Nanobody variants against a heavy-metal-associated domain

The target is a heavy-metal-associated domain-containing protein from Pseudomonadota.

Target sequence: MEQVTIKVGGMSCQGCVKGVTAALGAVAGVTTVSVDLGAGEARVDFDPTQVTPAALNQAVEDAGFEAG

Starting nanobody, numbered sequentially along the chain: QGQLVESGGGLVQPGGSLRLSCADAGDISTLIYMAWYRQAPGKERELVAGIDSDGGTNYADFVKGRFTISRDNAKSTLYLQMNSLKPEDTAMYYCARLGFIGDNRAAKYWGQGTRVTVSA

In silico complex, binder last:
């Protein structure tokens, strides 16, 4: 189990936190998501045998946010 | 909290239908997203369908209108109606729940799974 911090652009409101959390949590290998709206970051715990950080970045972009 | 119990799996002929149920004892106020995933032998677990707390749904491309996800909030139950079943739908089907466990922290929980077998 590993953790990555993803910079997420375009999170301007608390409703966006729920959307980003759902997008990341829908990825099968993800176990925990913590979003810091003020910092524009999502901290994700994941199983690296099932998912890569690149796949997590893609999930954020597919949801309409900028992954950094 | 985070206890999920799936049911409704079984053996069915191609073209048949099944309705999967997932009893969710979690607090609805913490719910972010629920989903069905499936895993066939030798394959990775894949998303089948999801539903967010506002009722928005999403489906994997392979579903092609054959499955419908729904949630009955009064019964705290997630459903997957599966129609026009094909042999390639044979898999263990898992219910998953993503919910808040603290300030802006969410965790995902899985059920034990229910088996669906589609064969002539």
């Amino acid at each position: 189990m590993e953790q990555v911090t993803i910079k997420v652009g375009g999170m301007s409101c608390q409703g966006c936190v729920k959307g980003v959390t759902a997008a990341l949590g829908a990825v099968a290998g993800v176990t925990t998501v913590s979003v810091d709206l003020g910092a524009g970051e999502a901290r994700v715990d994941f199983d690296p045998t099932q998912v890569t950080p690149a796949a997590l970045n893609q999930a954020v972009e597919d949801a309409g946010f900028e992954a950094g | 909290q985070g206890q999920l119990v799936e049911s409704g799996g079984g053996l069915v002929q191609p073209g048949g239908s099944l309705r999967l149920s997932c009893a969710d004892a979690g607090d609805i106020s913490t719910l972010i997203y629920m989903a069905w995933y499936r895993q066939a032998p030798g394959k990775e677990r894949e998303l089948v369908a999801g539903i967010d707390s506002d009722g928005g749904t999403n489906y994997a491309d392979f579903v092609k209108g054959r499955f419908t996800i729904s949630r009955d909030n009064a019964k705290s139950t997630l459903y997957l109606q599966m129609n026009s079943l094909k042999p390639e739908d044979t898999a263990m089907y898992y219910c998953a729940r993503l919910g808040f466990i603290g300030d802006n922290r969410a965790a995902k929980y899985w059920g034990q799974g229910t088996r669906v077998t589609v064969s002539a």

All structures and effects on binding described here are computed, and none has been tested in the laboratory.

Scoring the binder mutations R105A and K108Y, both in the CDR3 loop, suggests poorer binding than the starting design. Binder R105 only grazes target T32, V33 and S34, but K108 hydrogen-bonds to the backbone of target G25, V27 and V30. Tyrosine lacks lysine's ammonium group, a possible cause of the loss. The variant has no reliable modeled placement, and the start remains the working design.

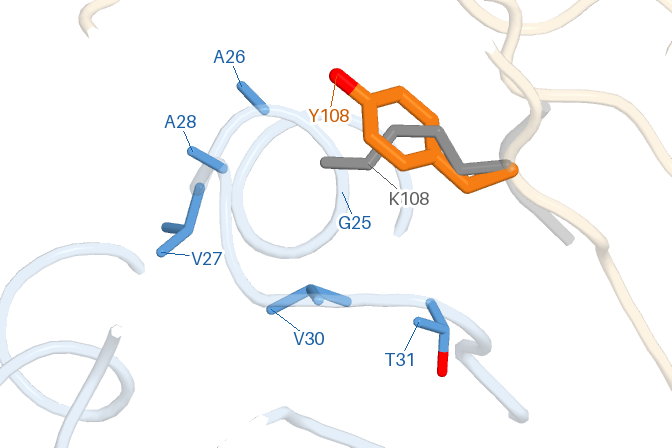
K108Y is overlaid on the earlier pose near target G25, V27, V30 and T31, with the old side chain gray, the new one orange and target residues blue. The close-ups each come from a single predicted structure, whose polar contacts are dashed; the text goes by what most predictions agree on, which may be fewer bonds.

The N104S and K108I mutations are predicted to reduce affinity sharply. In the working design, binder N104 and K108 pair backbone to backbone with target V35 and T31, respectively. Such bonds could in principle survive mutation, but isoleucine cannot replace lysine's side-chain hydrogen bonds. The new contacts are uncertain, and both mutations are dropped.

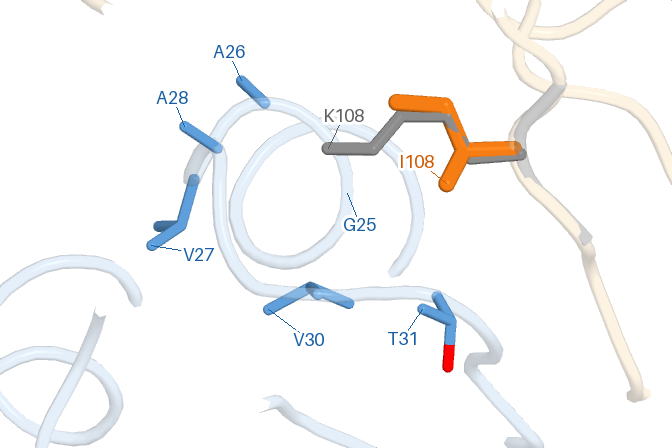
K108I is overlaid on the earlier pose near target G25, V27, V30 and T31.

Taken as a pair, I32L in CDR1 and S53R in CDR2 may well weaken predicted binding. Binder I32 rests against T21 and A22 on the target helix, while S53 hydrogen-bonds to target K18. Leucine branches differently, and arginine could bring a positive charge close to that lysine. Without a trustworthy pose, either explanation is conjecture. Neither mutation is kept.

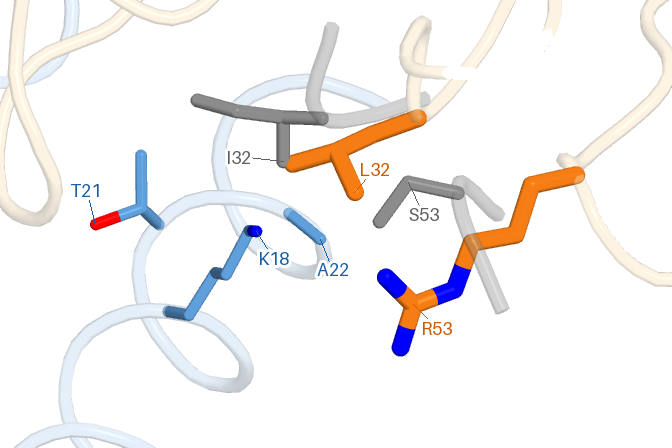
I32L and S53R are shown with target K18, T21 and A22.

Modeling Y33R with R105H suggests much poorer binding. The ring of binder Y33, in CDR1, covers target A22 and A26, small nonpolar residues that probably suit a charged arginine poorly. Histidine also shortens the side chain at binder position 105. The variant cannot be placed reliably, and the working design stands.

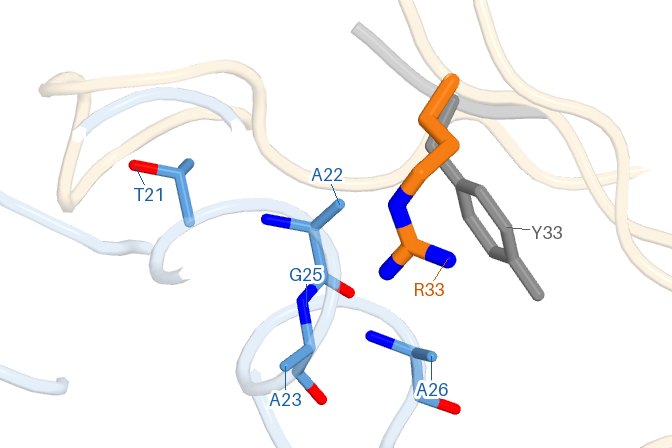
Y33R is overlaid on the earlier pose near target A22, G25 and A26.

The S53Y and A106N mutations greatly reduce computed affinity. Both enlarge small binder residues: S53, which bonds to target K18, and A106, whose backbone pairs with target V33. Crowding near the paired backbones is plausible, though no dependable structure confirms it. Both are set aside.

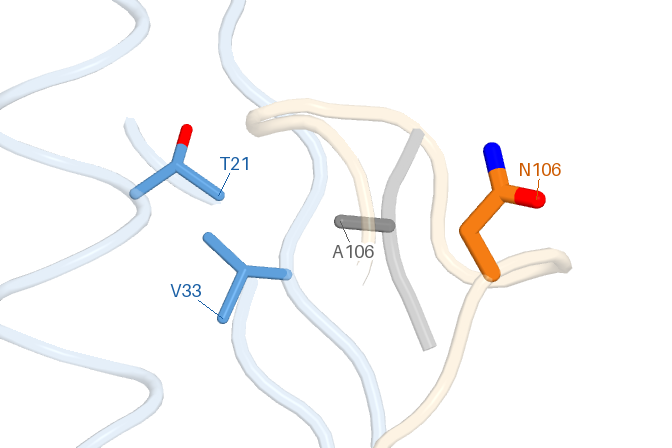
A106N is overlaid on the earlier pose near target T21 and V33.

Taken together, Y33D and S53T are expected to make the nanobody bind far less tightly. Threonine retains a hydroxyl that could bond to target K18, whereas aspartate replaces the ring over target A22 and A26 with a short, charged group. Burying a charge there is likely costly, but the pose is unresolved and the effects cannot be separated. The working design is unchanged.

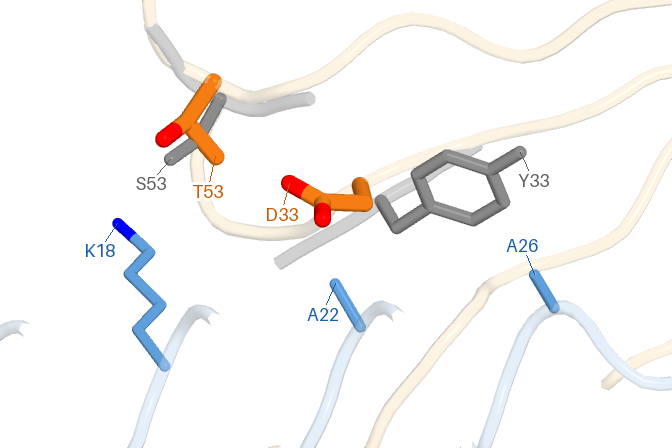
Y33D and S53T are overlaid on the earlier pose near target K18, A22 and A26.

Scoring A107R suggests better binding to the target. This CDR3 residue only brushes target T31 and T32, whether it is alanine or arginine, so the contacts do not explain the gain. A107R joins the working design.

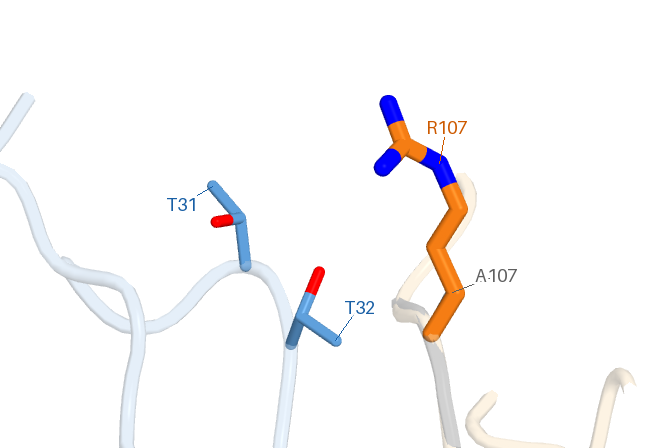
A107R is shown with target T31 and T32.

The I32F and L98V mutations lower predicted affinity by a wide margin. Binder I32 lies against target T21 and A22, and L98, in CDR3, against target T21 and G25. Phenylalanine may crowd the helix while the shorter valine falls short of it, although the model offers no firm pose to check. Neither is carried forward.

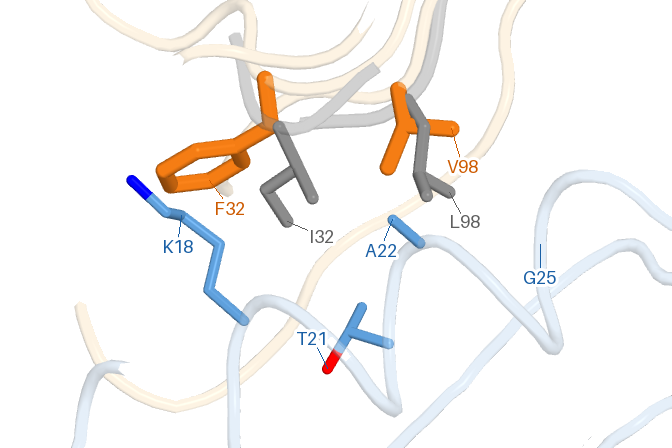
I32F and L98V are overlaid on the earlier pose near target K18, T21, A22 and G25.

Taken alone, the R105M variant is predicted to bind far less tightly than the working design, where binder R105 now leans on target T32. Methionine keeps a long chain but gives up the charge and hydrogen-bond donors, and the complex becomes uncertain. Arginine's polar end may therefore matter, though its modest contact does not account for so large a loss. R105 stays.

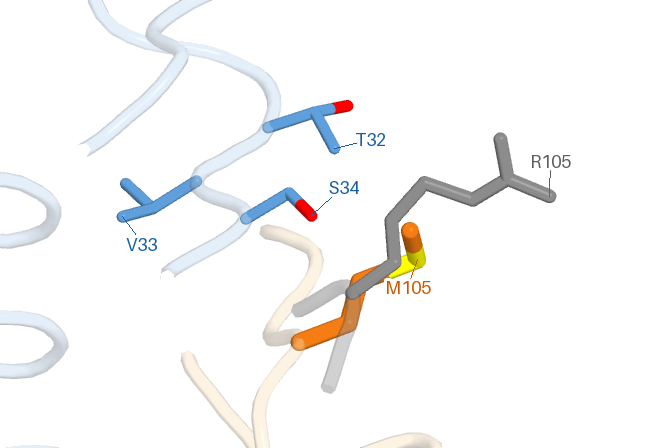
R105M is shown with target T32, V33 and S34.

The R105L and A106V mutations strongly reduce modeled affinity. The binder again loses the arginine beside target T32, and it gains a branched side chain where its backbone pairs with target V33. No reliable pose emerges. Losing arginine could be enough, given R105M, so this says little about valine itself. Both are dropped.

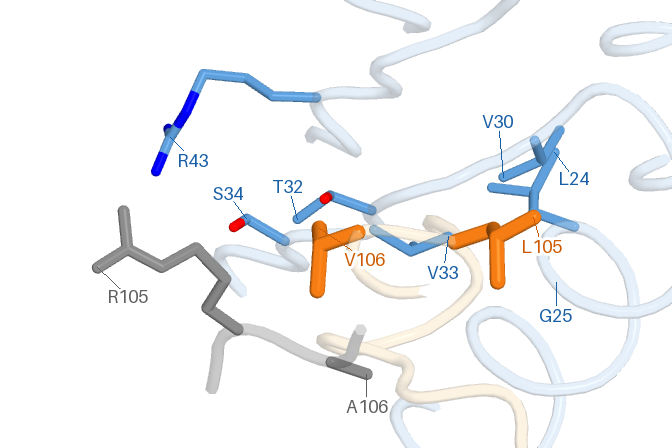
R105L and A106V are overlaid on the earlier pose near target T32, V33 and S34.

Taken together, the CDR3 mutations L98M and D103K may well tighten predicted binding. Binder M98 keeps leucine's contacts with target T21 and G25 and also reaches V33, suggesting that a flexible, unbranched chain can bridge helix and strand. Elsewhere, binder F100 settles against target V17 and K18, and binder K108 against target G25. Position 103 makes no lasting contact before or after, but an effect of its charge reversal cannot be excluded. Both mutations enter the working design.

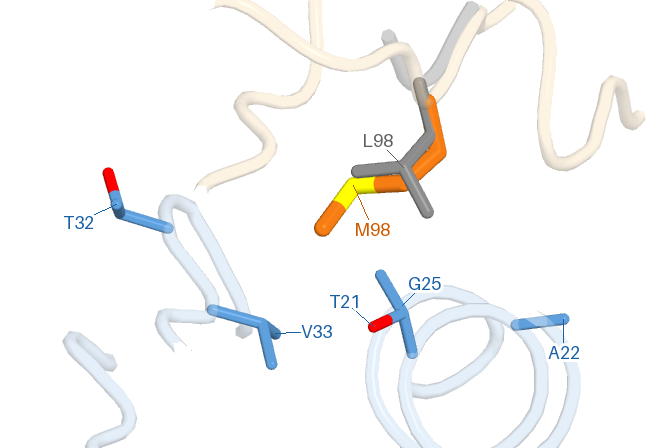
L98M is shown with target T21, G25 and V33.

Scoring A106Y with K108Q suggests much poorer binding. Binder K108 now hydrogen-bonds to the backbone of target G25, V27, A28 and V30, where the helix gives way to a loop. Exposed carbonyl oxygens at a helix end generally welcome a positive charge, which glutamine lacks. Tyrosine may also disturb the pairing of binder position 106 with target V33. The variant's placement is uncertain, and neither mutation is kept.

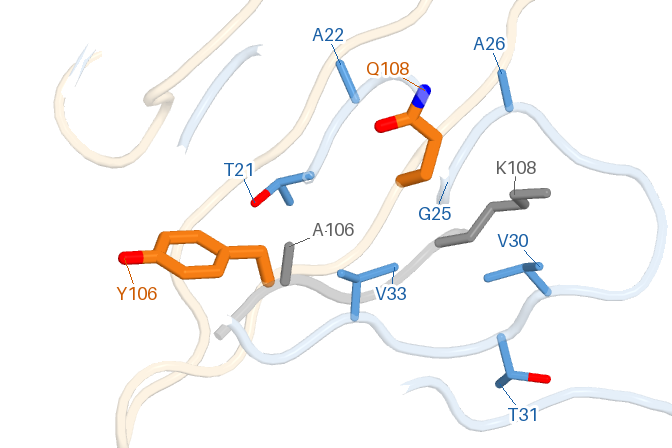
K108Q and A106Y are shown with target G25, V30, T31 and V33.

The Y33F and F100W mutations enhance predicted affinity. Binder F33 retains target A22 and A26 and adds G25, whose lack of a side chain can let a flat ring approach closely. Binder W100 lies against target K18 and T21, where phenylalanine touched V17 and K18. Meanwhile, binder I32 and M98 lose contact with target T21, and K108 loses its packing against target G25, so the larger ring may be taking over part of the helix. Both mutations are carried forward.

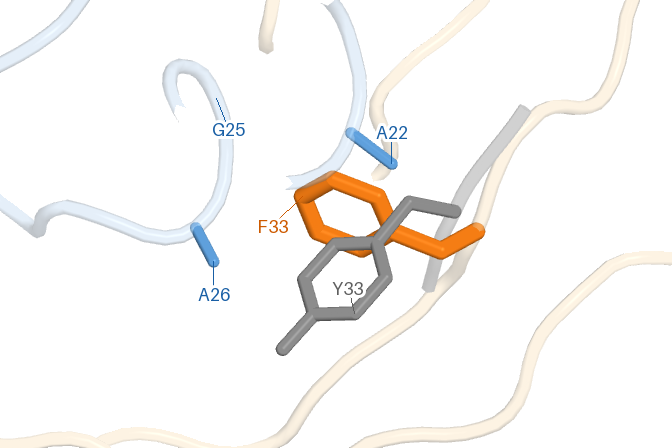
Y33F is shown with target A22, G25 and A26.

Taken alone, the S53G variant is expected to bind about as tightly as the working design. Glycine gives up serine's hydrogen bond to target K18 and makes no persistent contact of its own. That bond apparently contributes little, perhaps because water can satisfy the lysine equally well. The working design keeps S53.

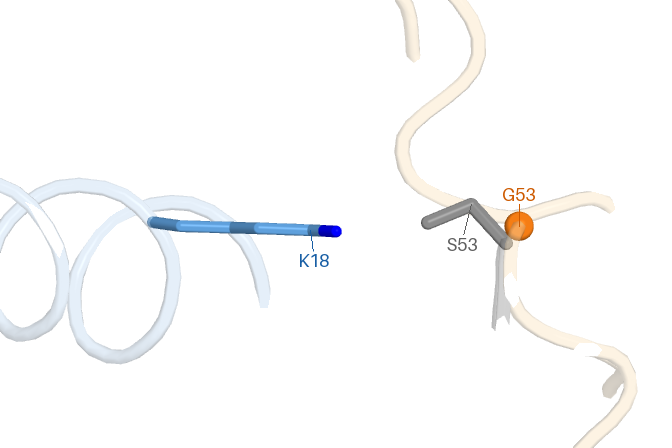
S53G is shown with target K18.

Modeling the reversal F33Y suggests poorer binding. Tyrosine keeps the contact with target A26 but loses A22 and G25. Binder I32 also loses a contact with target K18, although binder K108 gains packing against target G25 and T31. This comparison isolates the hydroxyl, which seems to hinder the ring from seating on a nonpolar patch. F33 stays.

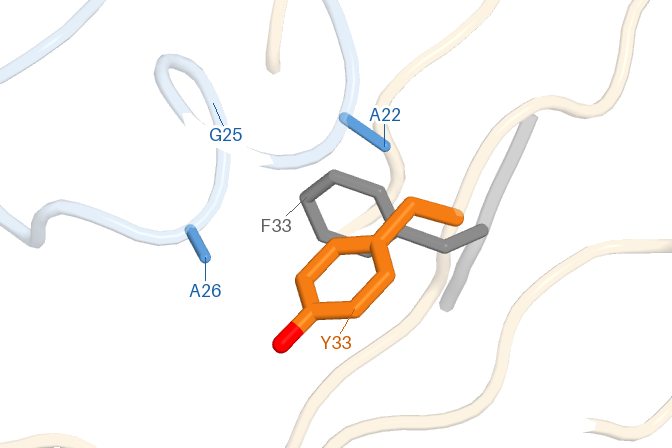
F33Y is shown with target A22, G25 and A26.

The W100F and K108M mutations reduce computed affinity. Binder F100 still touches target K18 but not T21, which binder I32 regains. M108 preserves the backbone pairing with target T31 and rests against that residue, yet loses the hydrogen bonds to target G25, V27, A28 and V30. Binder M98 also loses target V33. Nonpolar packing seems a poor substitute for lysine's bonds, though the smaller ring may share the blame. Neither mutation is adopted.

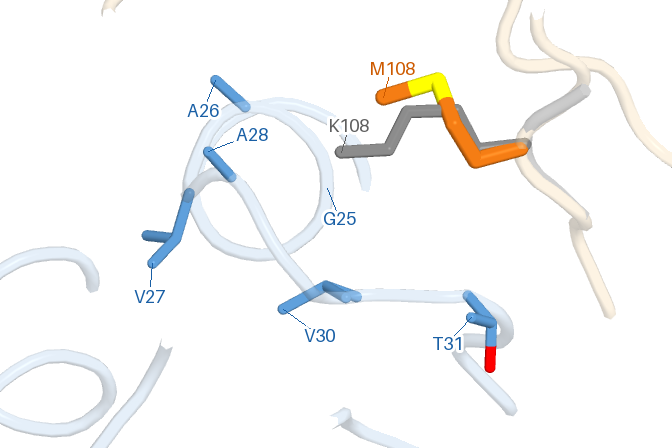
K108M is shown with target G25, V27, A28, V30 and T31.

The best design overall carries Y33F, L98M, F100W, D103K and A107R. It is predicted to bind far better than the start, with moderate confidence in its modeled interface.

Final sequence: QGQLVESGGGLVQPGGSLRLSCADAGDISTLIFMAWYRQAPGKERELVAGIDSDGGTNYADFVKGRFTISRDNAKSTLYLQMNSLKPEDTAMYYCARMGWIGKNRARKYWGQGTRVTVSA

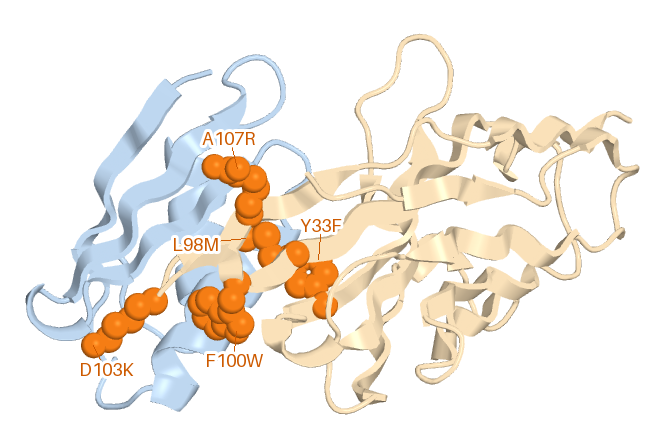
The whole final complex shows the target in pale blue and the binder in pale orange, with side chains that differ from the start as orange spheres.

The predictions favor a binder that covers the target helix with nonpolar side chains. Binder F33 lies over target A22, G25 and A26, and is preferred to tyrosine in a direct comparison. A flexible M98 reaches target G25 and V33, and a broad W100 covers target K18 and T21, though each is tested only alongside another mutation. Binder I32 adds packing against target K18 and A22. The binder's framework residues Y37 and W110, never varied, touch target A28, and Y37 also bonds to the backbone of target A26.

Along the target strand, the predictions favor backbone pairing of binder N104, A106 and K108 with target V35, V33 and T31, respectively, with N104 also bonding to target Q14. The preferred CDR3 has a small residue at 106, arginines at 105 and 107, and a lysine at 108 to meet the backbone at the helix end. The hydrogen bond from binder S53 appears dispensable.

The predictions argue against replacing binder R105. On the weaker evidence of paired mutations, they also disfavor a charge at position 33, added bulk at 106 and the loss of lysine at 108.